Biochemist: Our starting design is a 91-residue minibinder against a bacteriophage protein.

Target: MTALINDRNTRTRNGDQKEPPVAANARIFGGSLVAINAAGFAVPGSTAVGIAGCGCAEAHADNTGGAAGAIRVRVSVRPSQFTNSGATDAITLADIGKDCFIVDDQTVAKTDGAGTRSRAGRVFDVDADGVWVDFR

Starting design: QNFSNYKMDVDKAFDIIKDRLKEKPEVTLIIPKKLDDGRMRKLFLENRPDETATVYTFTADSPDYYPNNGEPPESEIDVSFEEAKKILKNL

The two are predicted to dock like this:
């Protein structure tokens, strides 16, 4: 049974935060760009294939020595400001509304780096201090 | 299977890495590979301005494993960028 034949009582919640489980041994700094790995666990943002931007960590979450999911990290999915890349990877006003890509746990770039980077989120705004990334 | 065959242009990727190394002492690239038995192999390529890299290999029973700082790798080899490209093309 795949299609509805009547109204559905669909639950709704506030969408400004998530609290994913943290990967085994991962250490996540407060204010950092957090990604989700292929298994669904939070990891620090990095130049890595196969992860996806999740949000900005609201606090330090250190799972060093812990099993996957032993702790969770609360992340904001609202626009948060990260460091821009330079040169040809610099994000500009022309990139507002486009995807940007994870360089590390505080830095984003315009391109996927010839397939070496994973998507962070959408460019919400750009200024002299960095890039506002929307994870929603 | 390897993500480099799907989306990565390995030669262009190293051109970009070399450009980043003009301003950074090191650039690390992380590549996961799911093994046929369900284990996760992760390669960490630590790239340097002299066009050499150290390749660290970790294998875990679960895809959720993230090696912490200081854990010994299964293997650690120093290679040229040309050797690193061959490794990535054959993943």
């Amino acid at each position: 049974m795949t299609a509805l034949i009547n109204d559905r009582n669909t639950r709704t919640r506030n969408g400004d935060q998530k609290e994913p489980p943290v990967a085994a041994n991962a250490r996540i700094f407060g204010g950092s760009l957090v990604a989700i790995n292929a298994a669904g666990f939070a990891v620090p943002g990095s130049t890595a294939v196969g992860i996806a931007g999740c949000g900005c960590a609201e606090a330090h979450a250190d799972n060093t020595g812990g099993a996957a999911g032993a702790i969770r990290v609360r992340v904001s999915v609202r626009p948060s400001q990260f460091t821009n890349s330079g040169a040809t990877d610099a994000i500009t006003l022309a990139d507002i509304g486009k995807d940007c890509f994870i360089v590390d746990d505080q830095t984003v770039a315009k391109t996927d780096g010839a397939g070496t980077r994973s998507r962070a989120g959408r460019v919400f705004d750009v200024d002299a201090d960095g890039v506002w990334v929307d994870f929603r | 299977q390897n993500f480099s065959n799907y989306k990565m242009d390995v030669d262009k990727a190293f051109d970009i890495i070399k450009d980043r190394l003009k301003e950074k002492p090191e650039v690390t690239l992380i590549i996961p590979k799911k093994l046929d038995d369900g284990r996760m192999r992760k390669l960490f390529l630590e790239n340097r301005p002299d066009e050499t890299a150290t390749v660290y290999t970790f294998t875990a029973d679960s895809p959720d494993y993230y090696p912490n700082n200081g854990e010994p790798p299964e293997s650690e080899i120093d290679v040229s960028f040309e050797e690193a490209k061959k490794i990535l093309k054959n993943l």

How does it sit?

Structural biologist: All structures and binding outcomes here come from computation, not measurement. The binder's first strand lies along a target loop, with I30 making backbone hydrogen bonds to target T47 and V49. Binder M8, D9 and, in the first helix, I16 meet the target's G113–T116 loop. A binder loop spanning P63 to N68 covers the patch around target A24 and F41.

Biochemist: That design is our incumbent, the best so far, and each mutant is built on and compared with the current incumbent. What do A13S and P32L do?

Structural biologist: Helix residue A13 grazes target G113, A114 and T116, while strand residue P32 rests on target V49. The mutant is predicted to bind far more weakly, with no reliable placement. Either larger side chain might crowd its surroundings.

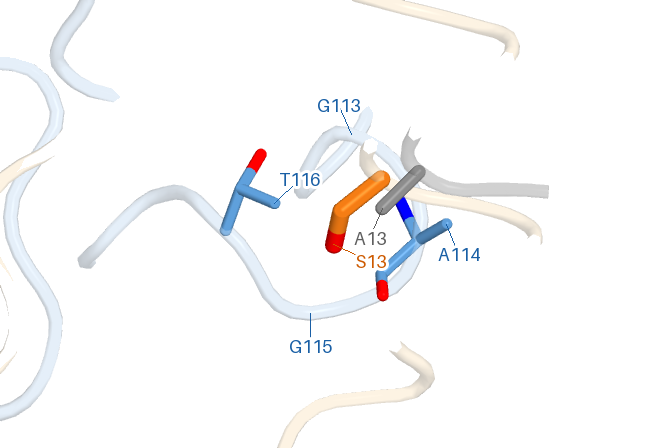
A13S overlaid on the incumbent's pose near target G113, A114, G115 and T116, with the old side chain gray, the new orange and target residues blue. The close-ups each come from a single predicted structure, whose polar contacts are dashed; some don't hold up in repeat predictions, and the text doesn't count them.

Biochemist: What about D9M with Y66F?

Structural biologist: Both are loop residues with backbone hydrogen bonds, D9 to target A114 and Y66 to target A24. Y66 also lies against target A26, V43 and P44. The pair is expected to reduce affinity sharply, leaving the binding geometry uncertain. The lost carboxylate or hydroxyl may help shape its loop.

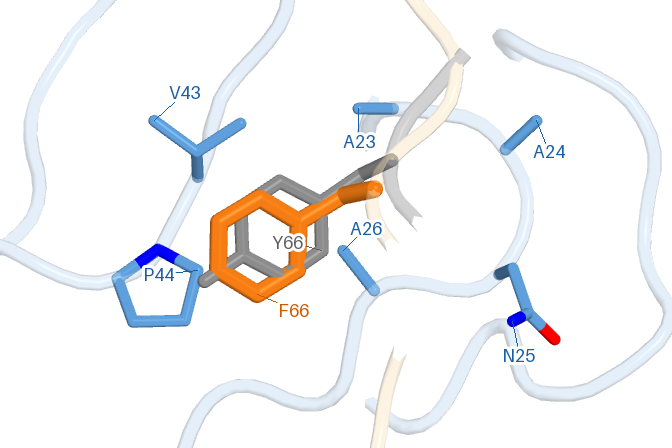
Y66F with target A23, A24, N25, A26, V43 and P44.

Biochemist: And V27F alone?

Structural biologist: V27, in the first strand, has no persistent target contact. Predicted affinity is about unchanged, so the incumbent stays. The phenylalanine reaches target T47, while binder R20 trades its hydrogen bond to T47 for one to target S85 and touches target V103. Binder Y66 leaves target A26. Gains and losses may cancel.

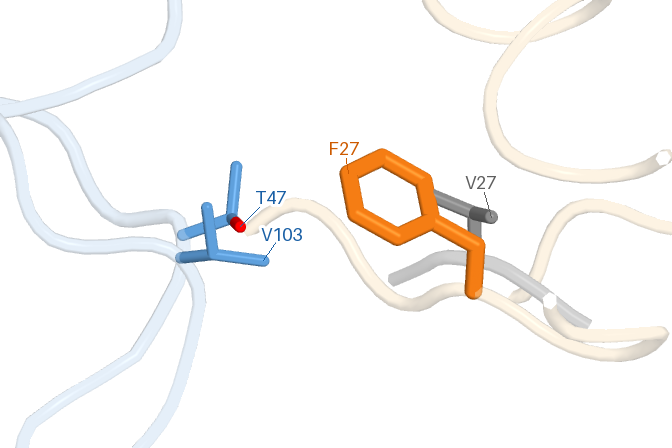
V27F with target T47 and V103.

Biochemist: How do A13L, D64F and P67R fare?

Structural biologist: A13 skims the target's G113–T116 loop. Loop residue D64 bonds backbone to backbone with target A24 and contacts target F41 and A68, while P67 brushes target N25. Much weaker binding is predicted. With no dependable complex to inspect, crowding by the bulkier residues is only a guess.

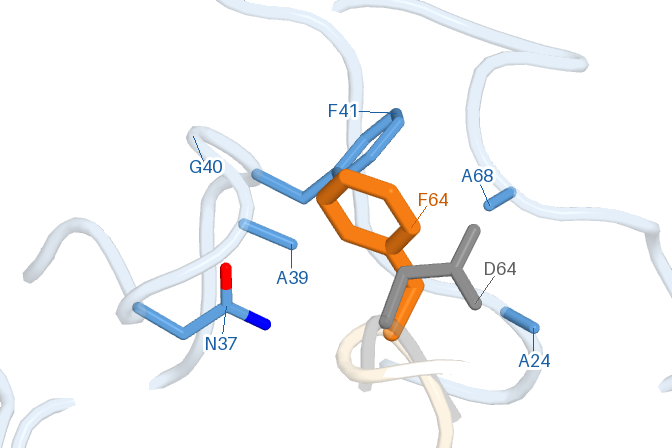
D64F overlaid on the incumbent's pose near target A24, N37, A39, F41 and A68.

Biochemist: Suppose D9M comes with L29H?

Structural biologist: D9 has its backbone bond to target A114, and strand residue L29 sits against target T47 and T116. These substitutions are expected to reduce affinity greatly, and no clear docking emerges. Polar histidine may suit the threonine methyl groups poorly, though D9M could equally be responsible.

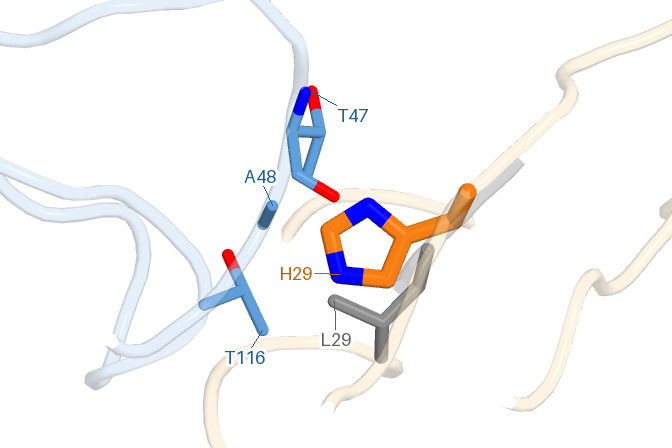
L29H overlaid on the incumbent's pose near target T47, A48 and T116.

Biochemist: What of D9L, L29T and I30L?

Structural biologist: D9 and L29 have those same contacts, while I30 bonds to the backbone of target T47 and V49 and leans on target A48. This mutant is predicted to bind far more weakly, without a settled position. Reshaping adjacent side chains might disturb the strand's pairing.

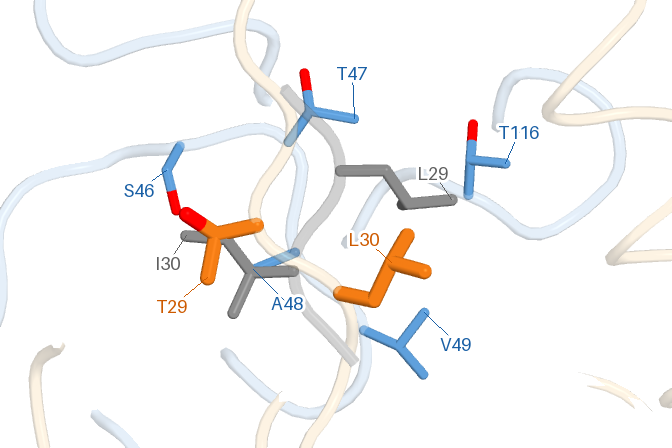
I30L and L29T overlaid on the incumbent's pose near target S46–V49 and T116.

Biochemist: What does M8I do?

Structural biologist: Loop residue M8 lies over target G115 and T116. The substitution is expected to reduce affinity. Isoleucine keeps target G115 but exchanges T116 for V49, and binder Y65 gains packing and a hydrogen bond with target N25. Flexible, unbranched methionine probably follows this surface better.

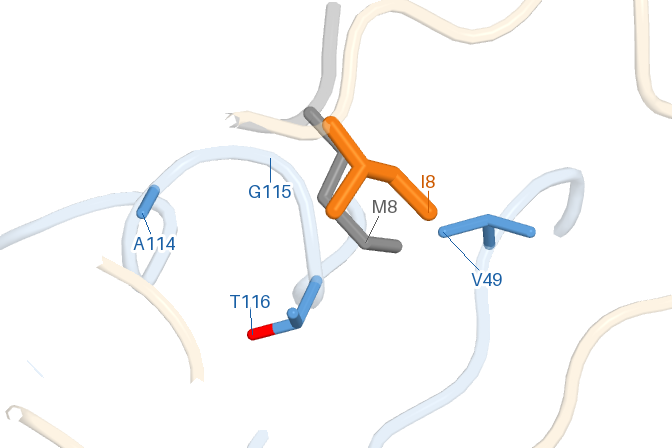
M8I with target V49, A114, G115 and T116.

Biochemist: And D9N, I31L and D64K together?

Structural biologist: D9 bonds to target A114, strand residue I31 just reaches target V49, and D64 meets target A24, F41 and A68. Binding is predicted to be much weaker, and the new contacts are unresolved. Even conservative asparagine removes the charge at binder position 9, but its effect cannot be separated here.

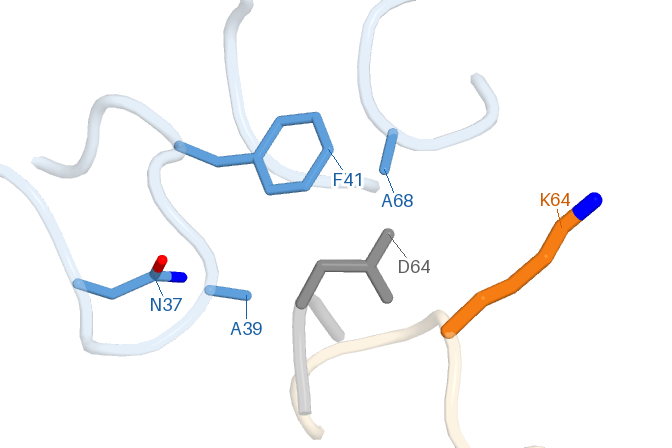
D64K overlaid on the incumbent's pose near target N37, A39, F41 and A68.

Biochemist: What happens with P63E, D64A and K89R?

Structural biologist: P63 touches target A39, beside D64's contacts with target A24, F41 and A68. K89, in the second helix, has no regular target partner. The mutant is predicted to bind more tightly and becomes the incumbent. E63 retains target A39, and its backbone bonds to target N37. A64 keeps target A24 and F41, and binder Y65 settles against target N25. Replacing proline frees a backbone NH and may let the loop adjust, although no substitution is isolated.

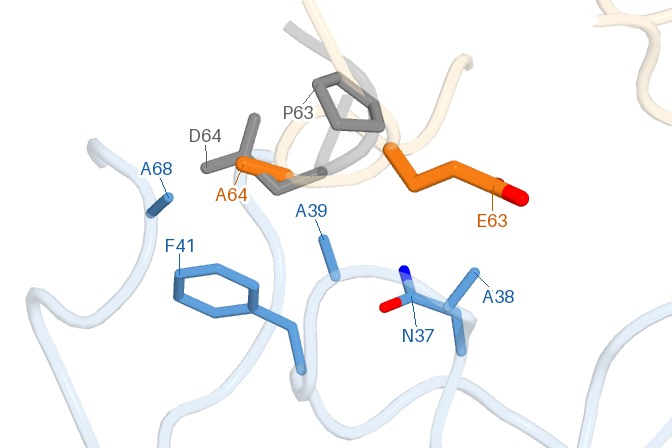
D64A and P63E with target N37, A38, A39, F41 and A68.

Biochemist: From there, what about D9S and I30T?

Structural biologist: Both original residues make backbone bonds, D9 to target A114 and I30 to target T47 and V49. A large reduction in affinity is expected, with no trustworthy arrangement. Threonine may offer target A48 too little nonpolar surface, or losing the aspartate may matter.

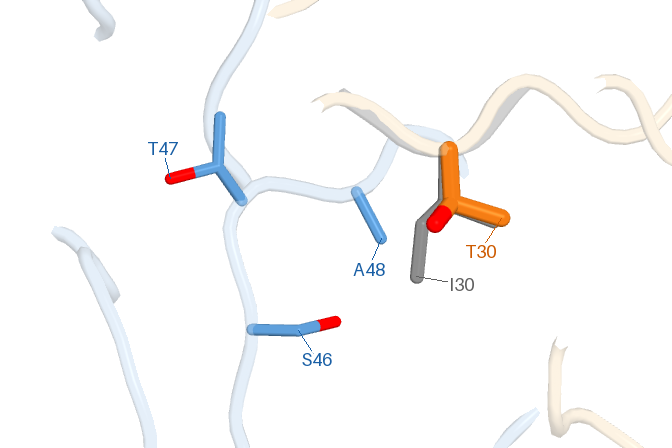
I30T overlaid on the incumbent's pose near target S46, T47 and A48.

Biochemist: And D9V, K12V and Y66A?

Structural biologist: D9 bonds to target A114, which helix residue K12 only grazes. Y66 engages target A24, A26, V43 and P44. The mutant is predicted to bind much more weakly and cannot be placed reliably. Removing the aromatic ring plausibly uncovers that nonpolar patch, though the valines may contribute.

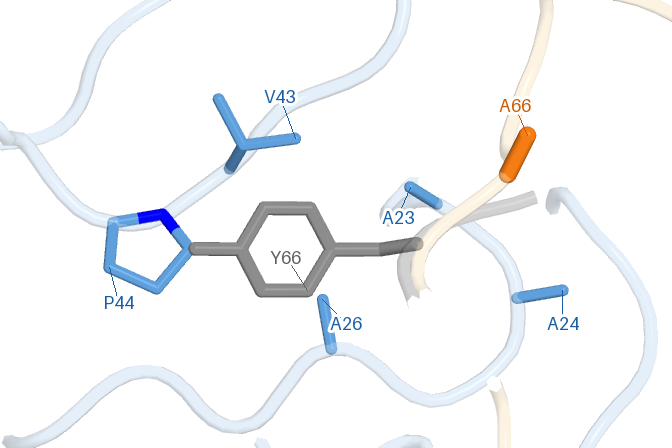
Y66A overlaid on the incumbent's pose near target A23, A24, A26, V43 and P44.

Biochemist: What does A13I do by itself?

Structural biologist: A13 makes only glancing contact with target G113, A114 and T116. This single substitution is expected to reduce affinity severely, leaving no well-defined complex. Light contact apparently need not mean spare room. A need for a small residue would also fit the serine and leucine mutants.

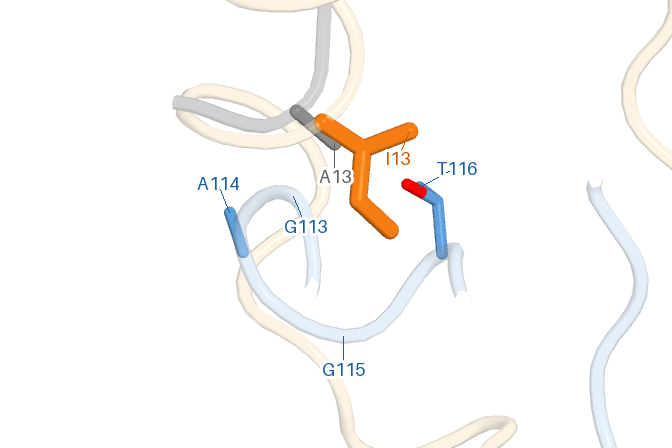
A13I overlaid on the incumbent's pose near target G113–T116.

Biochemist: How about G70D?

Structural biologist: Loop residue G70 makes no lasting target contact. The substitution is expected to enhance affinity and joins the incumbent. Aspartate finds no steady partner either, but binder N68 gains a hydrogen bond to the backbone of target N25. Replacing flexible glycine may steady the loop.

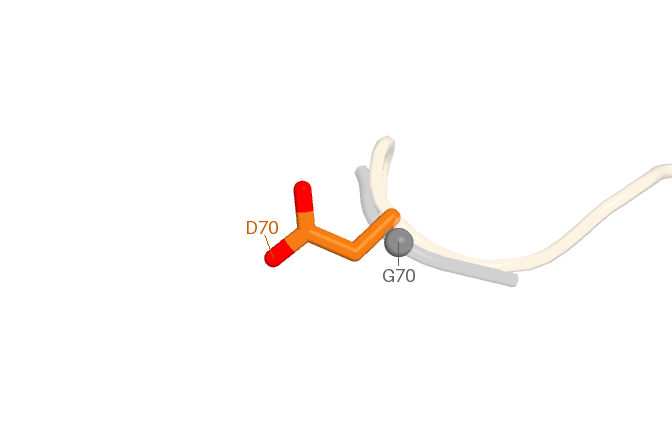
G70D, with no target residue close enough to draw.

Biochemist: And T28G with M40V?

Structural biologist: T28, in the first strand, brushes target T47, while M40, in the second, has no consistent target contact. Tighter binding is predicted, so both are carried forward. Their own contacts are unchanged, but binder R20 now hydrogen-bonds to target S85, touches target V103 and forms a salt bridge with target D89. Binder R20 and L29 release target T47, and binder N68 loses its new bond. The salt bridge may explain the gain, since V27F gives a similar shift without it and no predicted benefit. Which substitution is responsible is unclear.

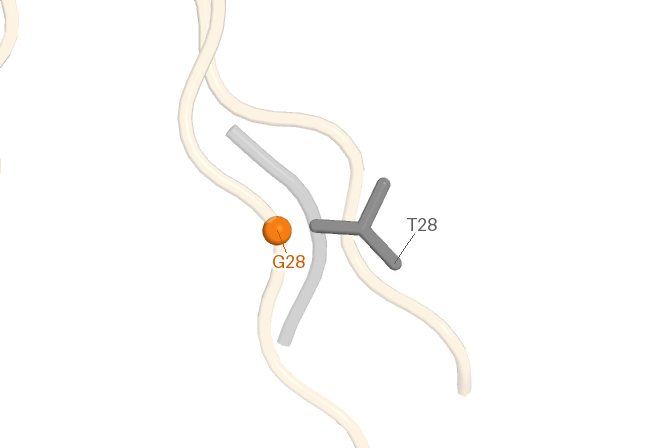
T28G, with no target residue close enough to draw.

Biochemist: What follows from K12I, I30W and E63R?

Structural biologist: K12 skims target A114, I30 lies along target T47–V49, and E63's backbone bonds to target N37. The combination is predicted to bind far more weakly, with its orientation uncertain. Bulky tryptophan could pry the paired backbones apart, though the charge changes are also candidates.

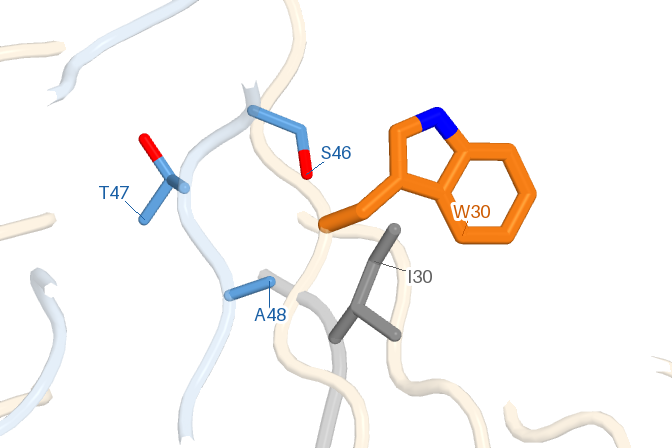
I30W overlaid on the incumbent's pose near target S46, T47 and A48.

Biochemist: How do I16L, A64S and N68D compare?

Structural biologist: I16 rests on target G113, A64 meets target A24 and F41, and N68 now lightly touches target N25 and T64. Together they are expected to reduce affinity. L16 keeps target G113 and S64 keeps target F41, but the backbone bond to target A24 disappears and D68 has no stable contact. Binder R20 also loses target S85 and D89. Those missing polar links are a likely cause.

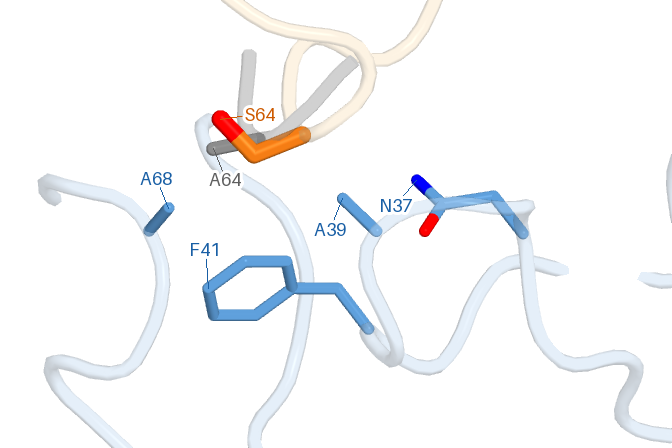
A64S with target N37, A39, F41 and A68.

Biochemist: What about I16Q, R20A and L29E?

Structural biologist: I16 contacts target G113, and L29 target T116. Helix residue R20 engages target S85, D89 and V103, near the like charge of target R117. Far weaker binding is predicted, with no convincing placement. Removing the salt bridge while making nonpolar contact residues polar is probably costly.

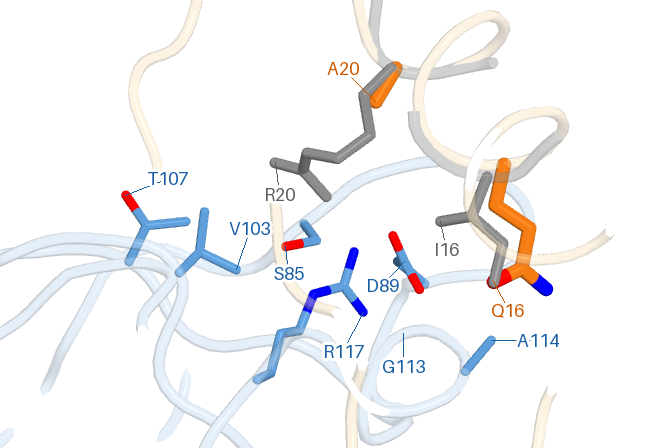
R20A and I16Q overlaid on the incumbent's pose near target S85, D89, V103, G113 and R117.

Biochemist: And R39K?

Structural biologist: R39, in the second strand, has no sustained target contact. Affinity is expected to stay about the same, and the incumbent stands. Lysine likewise finds no partner, and preserving the charge presumably disturbs little.

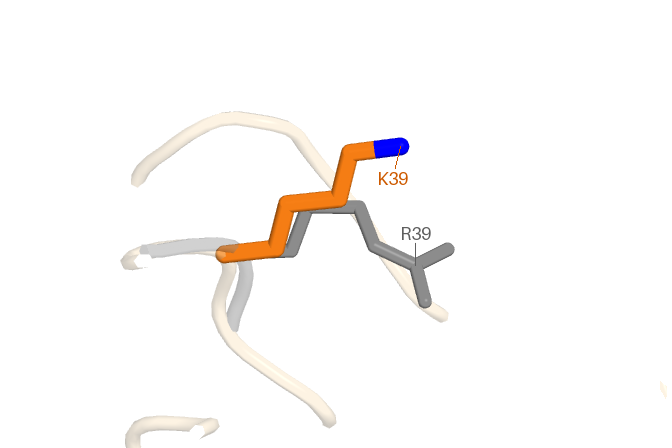
R39K, with no target residue close enough to draw.

Biochemist: Which design is best overall?

Structural biologist: The incumbent carrying T28G, M40V, P63E, D64A, G70D and K89R. It is predicted to bind far more tightly than the start, with a confidently modelled interface.

Its sequence is: QNFSNYKMDVDKAFDIIKDRLKEKPEVGLIIPKKLDDGRVRKLFLENRPDETATVYTFTADSEAYYPNNDEPPESEIDVSFEEAKKILRNL

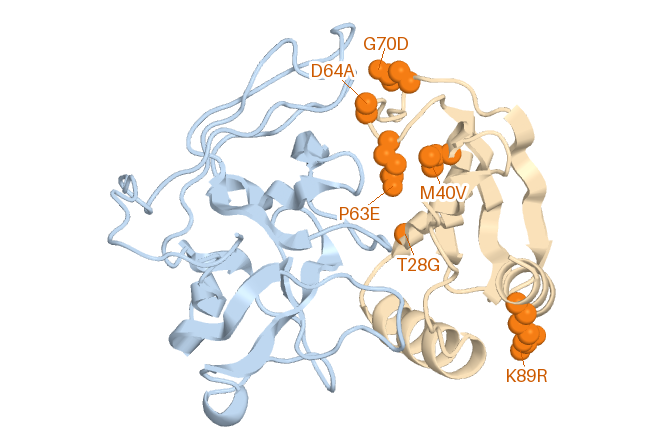
The final complex, with the target pale blue, the binder pale orange and side chains that differ from the start as orange spheres.

Biochemist: So what does this target want from a binder?

Structural biologist: The predictions favor backbone hydrogen bonds to its loops: binder D9 to target A114, binder I30 to target T47 and V49, and binder A64 and Y66 to target A24. Around these, they favor a binder with flexible methionine at 8, small alanine at 13, nonpolar I16, L29, I30 and P32, and tyrosine at 66. Arginine at 20 suits target D89, while E63, A64 and D70 appear to suit the binder's loop.

The clearest things to avoid are bulk at binder position 13 and isoleucine at 8, each shown by a single substitution. Every mutant replacing binder D9, L29, I30 or Y66 is also predicted to bind far more weakly, so keeping them is prudent, although that evidence comes entirely from combined substitutions.